Biochemist: Our target is the molybdopterin synthase sulfur carrier subunit: MINVLFFAQVRELVGADSLTLAPEFSTVEAVRQHLVAQEGRWALALEEGKLLAAVNQTLVSFDHPVADGDEVAFFPPVTGG

The starting binder is a nanobody, numbered sequentially: QVQLQESGGGLVQAGGSLRLSCAASGRIEDLFFVGWYRQAPGKERELVATINKDGYTYYADSVRGRFTIARDNAKNTVYLQMNSLNPEDTAVYYCNALDLDRRDRDMTAYWGQGTQVTVSS

Predicted structure:
Amino acid sequence: MINVLFFAQVRELVGADSLTLAPEFSTVEAVRQHLVAQEGRWALALEEGKLLAAVNQTLVSFDHPVADGDEVAFFPPVTGG
Amino acid sequence: QVQLQESGGGLVQAGGSLRLSCAASGRIEDLFFVGWYRQAPGKERELVATINKDGYTYYADSVRGRFTIARDNAKNTVYLQMNSLNPEDTAVYYCNALDLDRRDRDMTAYWGQGTQVTVSS
């Protein structure tokens, strides 16, 4: 299973702290697209270009591989001050 | 509260090397992710490299094999060693730190002010 965590504005928009997925996704982008397909709040919260991701607590790009047992975190981009 | 200050930028010829430093005012070993972003003129800020609290590193494909990120907890500093530089590496480089609270699901971000790197051909 893949454990997906949501932080900050992303958590608030999707209305959940986490969810679990079957390990059928090869990349972070594949996970994002699967969730976005639910449309509505999911598409808003997980909009490409307005999202950062980490795999197993390592900040990554969206083409990063995902494997069974991985933790994927989504959170909003950090704008410079 | 963490404050970040970059240094080490400058002008370098293609093929050359620079080492950027990011000095922190707080304990960087307590931060979840520390790393570098860059922003070239007319482009969006992009991730370059990160190192997490356990020492795992990530590199953007465009810099993999050429750049190395390292942390020195005793000096409270993160370094980016940049080798084999080319003009496409020209950008303002920003140090960034993220603290993700897994229980509260809160996120706190800290940014430096940036240091210019210019690679001439």

Where do they meet?

Structural biologist: The nanobody's CDR3 covers target L5, F7, R11 and the stretch from F75 to V78, while CDR1 and CDR2 meet target Q57 to V60. All structures and outcomes here are computed predictions, untested by experiment.

Biochemist: Does Y58L+R102Y+D104S make it a better binder?

Structural biologist: Yes, by prediction, and this becomes the baseline. In CDR3, Y102 gives up arginine's salt bridge to target E71 but spreads over L5, F7, Q57 and E71, a surface that may suit a ring. S104 gains a backbone hydrogen bond to target R11, and CDR2's L58 keeps its neighbours. The credit can't be divided.

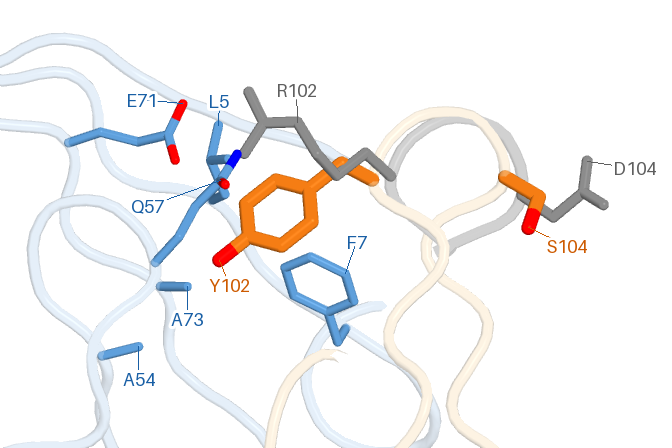
R102Y+D104S near target L5, F7, Q57 and E71, with old side chains gray, new ones orange and target residues blue. Throughout, dashed lines are the polar contacts of just the one model drawn; some don't hold up in repeat predictions, and the text doesn't count them.

Biochemist: Following L58Y+D101L+R105V, how does binding compare with the baseline?

Structural biologist: It is predicted to be far worse, with no reliable placement. CDR3's D101 only grazes target F7, but R105 reaches across L5, F7, R11 and D17, which valine may be too short to do.

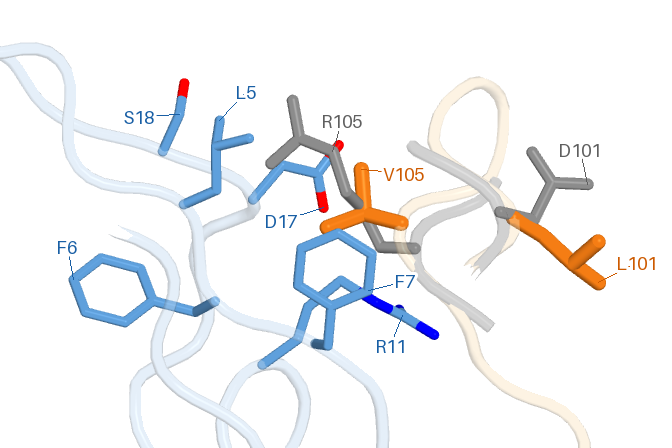
R105V+D101L near target L5, F7, R11 and D17.

Biochemist: Would you expect F32T+L58F+R105Y to help engagement?

Structural biologist: Yes, it should, and it is our new baseline. Binder F58 adds target S61 to L59 and V60. Y105 keeps arginine's packing and its backbone bond to target A8, despite fewer hydrogen bonds, and plausibly avoids placing positive charge beside R11. CDR1's T32 lets go of target Q57.

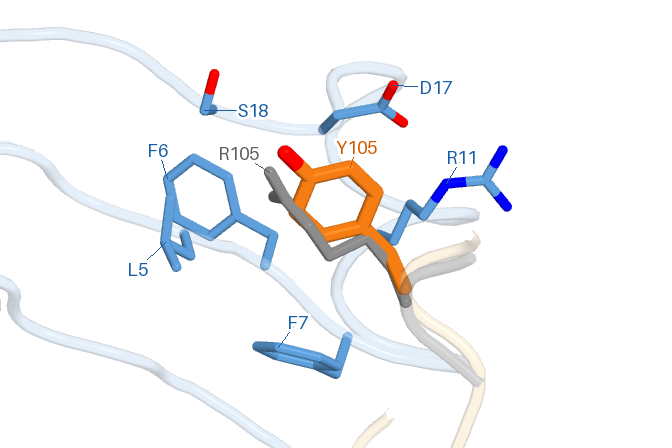
R105Y near target L5, F7, R11 and D17.

Biochemist: Explain what Y102F+S104W+Y105R does to binding.

Structural biologist: It impairs predicted binding. Binder F102 keeps tyrosine's neighbours, while W104 and R105 add hydrogen bonds to the target. R105 also trades target L5 for F6. Extra hydrogen bonds apparently don't guarantee a gain.

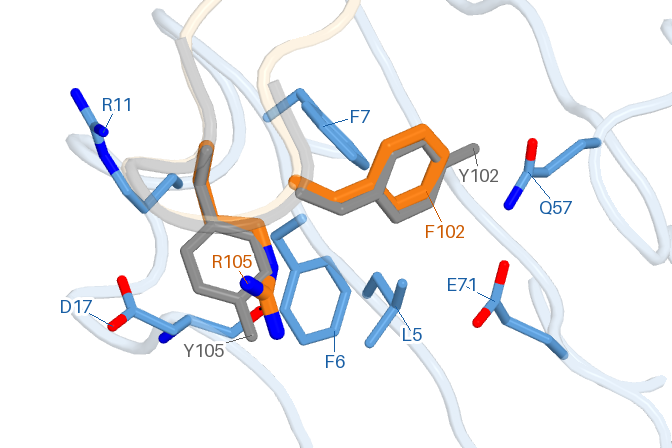
Y105R+Y102F near target L5, F7, R11 and Q57.

Biochemist: Should L31F bind worse than the baseline?

Structural biologist: No, it should bind better, so we keep it. Neither residue at this CDR1 position touches the target consistently, so contacts don't explain it. The ring might support the loop's shape.

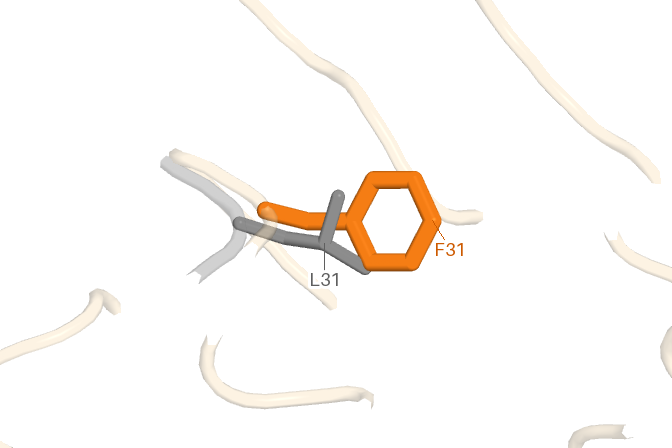
L31F, with no target residue close enough to draw.

Biochemist: Does N96I+Y105F+A109V improve the binder?

Structural biologist: No, the prediction is worse. In CDR3, I96 and V109 close in on target V78, but binder L98 loses it, suggesting crowding. F105 keeps tyrosine's contacts.

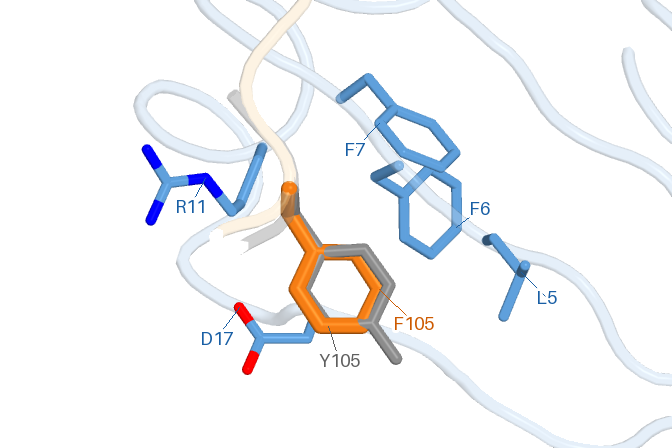
Y105F near target L5, F7, R11 and D17.

Biochemist: How does V34M+T57P+S104D+T108Y compare?

Structural biologist: It is predicted to bind better and becomes the baseline. Binder positions 34, 57 and 108, one in each CDR, make no lasting target contact, and D104 loses serine's backbone bond to target R11. The benefit may be indirect: binder T50 now meets target L59, M107 meets A8, and Y102 hydrogen-bonds to E71.

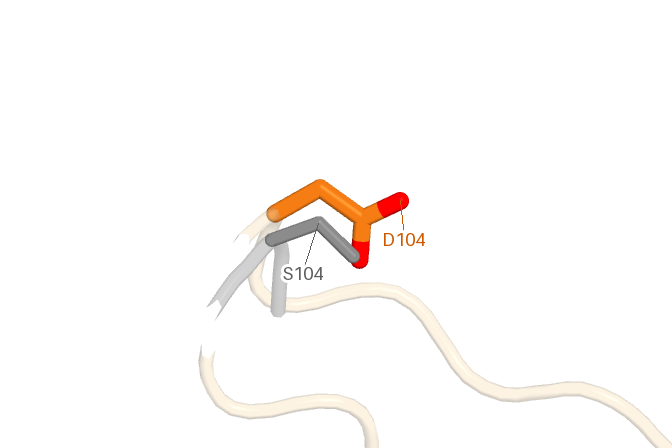
S104D, with no target residue close enough to draw.

Biochemist: Would you expect F33W+N52L+F58W+D106E to help?

Structural biologist: No, it should hinder engagement severely, and no dependable pose emerges. Leucine can't make the side-chain hydrogen bonds available to CDR2's N52, which holds target Q57 and T58. The tryptophans may crowd target L59, and E106 could disturb the binder's salt bridge to R11.

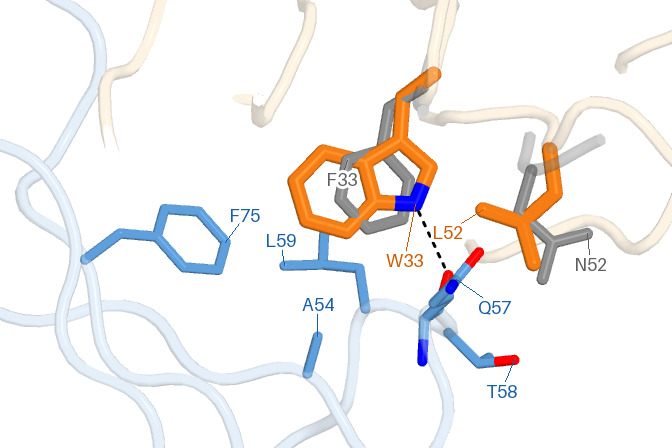
F33W+N52L near target Q57, T58 and L59.

Biochemist: What does T32F+Y102L+Y105R do?

Structural biologist: It greatly impairs predicted binding. Binder F32 regains target Q57, but L102 retains only F7, losing tyrosine's wider coverage and hydrogen bonds to Q57 and E71. With binder R105 also off target L5, that hydrophobic residue loses both partners.

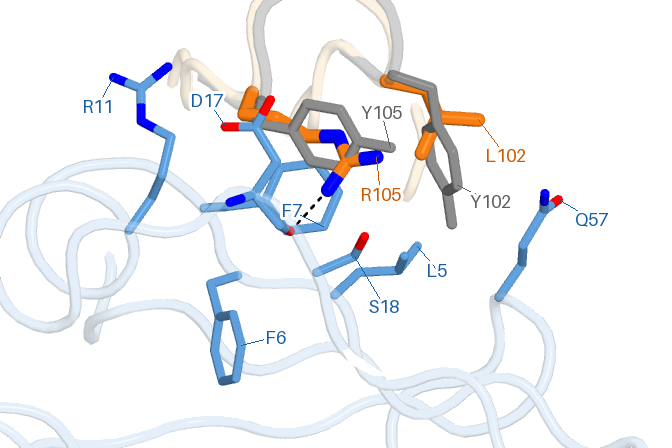
Y105R+Y102L near target L5, F7, R11 and Q57.

Biochemist: Should F33W alone bind worse?

Structural biologist: Yes, far worse in the model. The larger CDR1 ring reaches target A54 and F75 but leaves T58, while the binder's framework residues Y37 and R45 lose target V78 and G80. I infer that the extra bulk shifts the nanobody's seating.

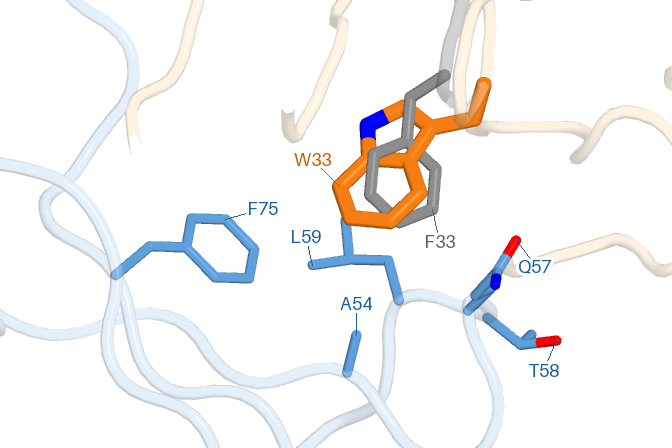
F33W near target A54, Q57, T58, L59 and F75.

Biochemist: Does T50N+F58Y+Y105W make a better binder?

Structural biologist: No, a far worse one, by prediction. CDR2's N50 still meets target L59, though a more polar side chain may suit leucine poorly. Binder Y58 loses target S61, and W105 keeps its packing but exchanges a hydrogen bond to R11 for one to D17. No single cause stands out.

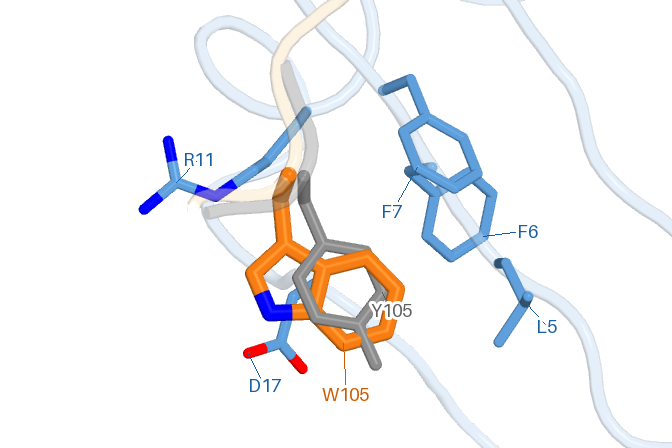
Y105W near target L5, F7, R11 and D17.

Biochemist: Following T50L+L98Y+L100G, how does binding compare?

Structural biologist: It is computed to be far worse, without a trustworthy pose. Glycine removes the CDR3 leucine lying against target F7 and F75, probably leaving a gap and loosening the loop. Binder L50 and Y98 add bulk where their predecessors meet target L59 and V78.

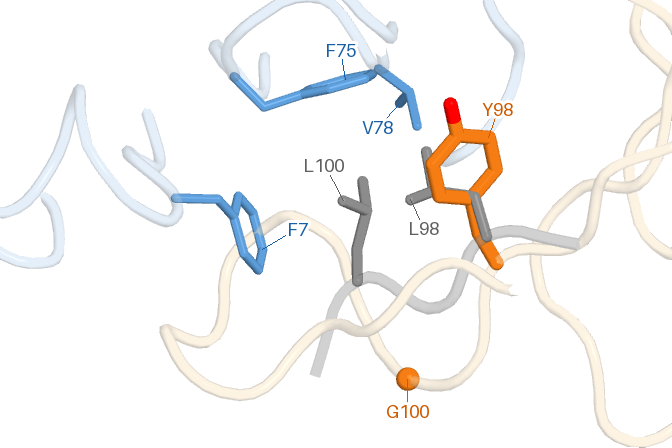
L98Y+L100G, overlaid on the baseline's pose, near target F7, F75 and V78.

Biochemist: Would you expect F33L+D104A+Y105E+D106N to help?

Structural biologist: No, it should hinder engagement badly, and the model can't settle on a placement. The binder loses its rings at 33 and 105, plus the charge that pairs D106 with target R11. E105 might also be repelled by target D17.

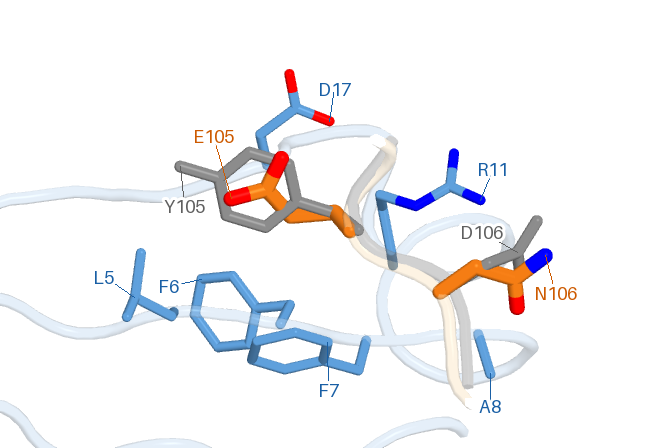
Y105E+D106N near target F7, A8, R11 and D17.

Biochemist: Explain what D101V+Y102W+Y105T does.

Structural biologist: It sharply weakens predicted binding. Binder V101 still just brushes target F7. W102 loses target L5 and the hydrogen bond to Q57. T105 adds hydrogen bonds to target F6 and R11 but also leaves L5, so polar gains seem not to repay the lost coverage.

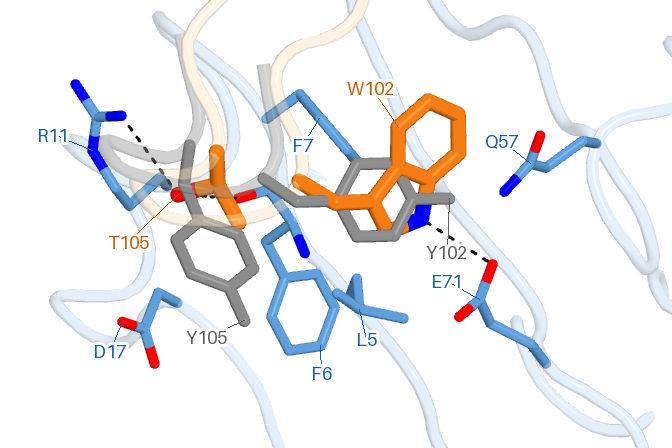
Y105T+Y102W near target L5, F6, F7, R11 and Q57.

Biochemist: Should Y56N+L100W+D101L+Y105W bind worse?

Structural biologist: Yes, it should be far worse. CDR2's N56 remains marginal, L101 drifts from target F7, and W105 loses the backbone bond to R11. W100 adds target A54 and A73, but nearby binder Y102 loses L5 and its hydrogen bond to E71, perhaps pushed aside.

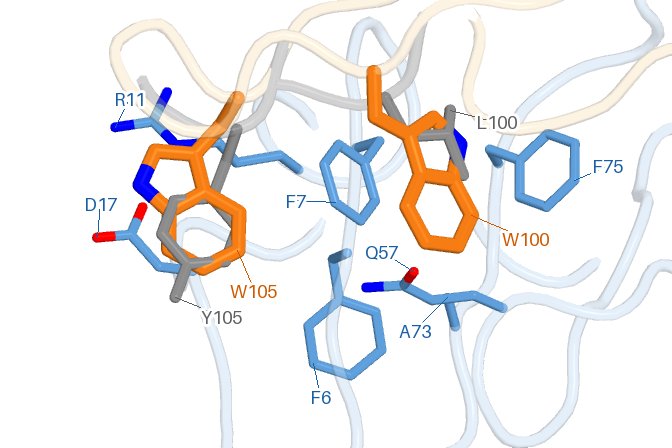
Y105W+L100W near target F7, R11, A73 and F75.

Biochemist: Does N96L make it a better binder?

Structural biologist: No, it is predicted to be worse. Leucine presses against target V78, which asparagine only skims, but binder Y37 loses V78 and M107 loses A8. As with isoleucine, a hydrophobe here seems to displace existing contacts.

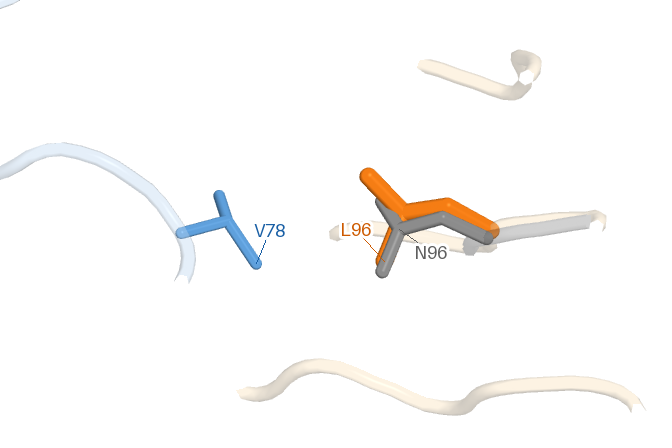
N96L beside target V78.

Biochemist: How does F33H compare with the baseline?

Structural biologist: Its predicted binding is far worse. Histidine hydrogen-bonds to the backbone of target L59 but abandons Q57 and T58, and binder R45, T50 and Y102 lose interactions too. Taken with tryptophan, this suggests the site suits phenylalanine's size and nonpolar face.

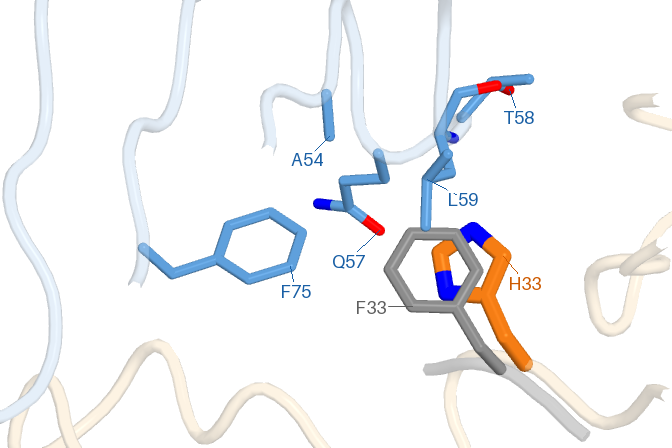
F33H near target Q57, T58 and L59.

Biochemist: Would you expect T50P+F58L+Y105T to help?

Structural biologist: No, it should hinder engagement greatly. Binder P50 keeps target L59 but may distort CDR2, where N52 loses its bond to target Q57 and L58 misses S61. T105 again adds hydrogen bonds while giving up packing against target R11, and binder Y102 loses its bond to E71.

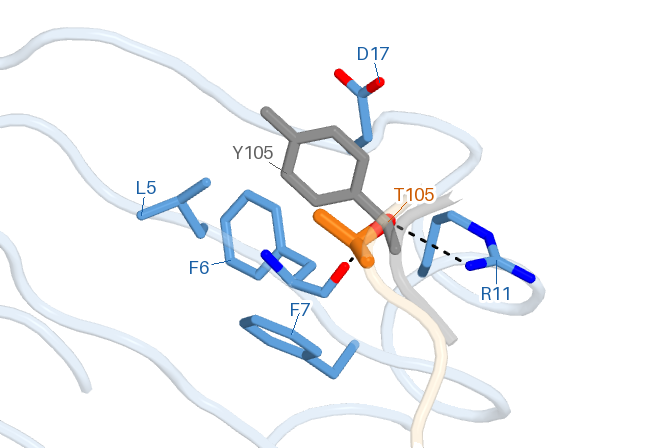
Y105T near target L5, F6, F7, R11 and D17.

Biochemist: Which candidate is best overall?

Structural biologist: The baseline set by V34M+T57P+S104D+T108Y. It carries L31F+F32T+V34M+T57P+Y58F+R102Y+R105Y+T108Y relative to the start and is predicted to bind far better, with a confidently modelled interface.

Its sequence is: QVQLQESGGGLVQAGGSLRLSCAASGRIEDFTFMGWYRQAPGKERELVATINKDGYPFYADSVRGRFTIARDNAKNTVYLQMNSLNPEDTAVYYCNALDLDYRDYDMYAYWGQGTQVTVSS

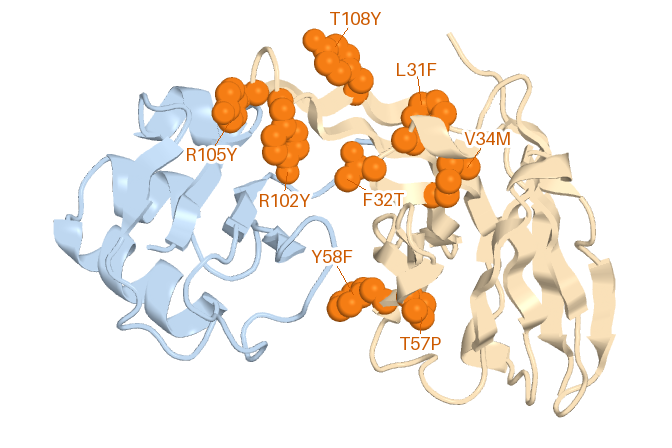
The final complex, target pale blue and binder pale orange, with side chains that differ from the start as orange spheres.

Biochemist: So what does this target want from a binder?

Structural biologist: Around target Q57 to S61, the predictions favor phenylalanines at binder 33 and 58, with T50 against L59 and N52 supplying hydrogen bonds. Over target L5 and F7, they favor tyrosines at 102 and 105, which combine broad packing with hydrogen bonding, and the best design keeps D106 paired with target R11. Binder L98, L100, M107, Y37 and W111 give hydrophobic cover to target F7, F75 and V78. Away from the interface, F31 is favored too.

They argue against tryptophan or histidine at 33 and leucine at 96, each seen alone. Candidates that put tryptophan in other interface positions or shrink 100, 102 or 105 also fare poorly, though those mutations come in groups. Above all, avoid gaining one contact at the cost of its neighbours.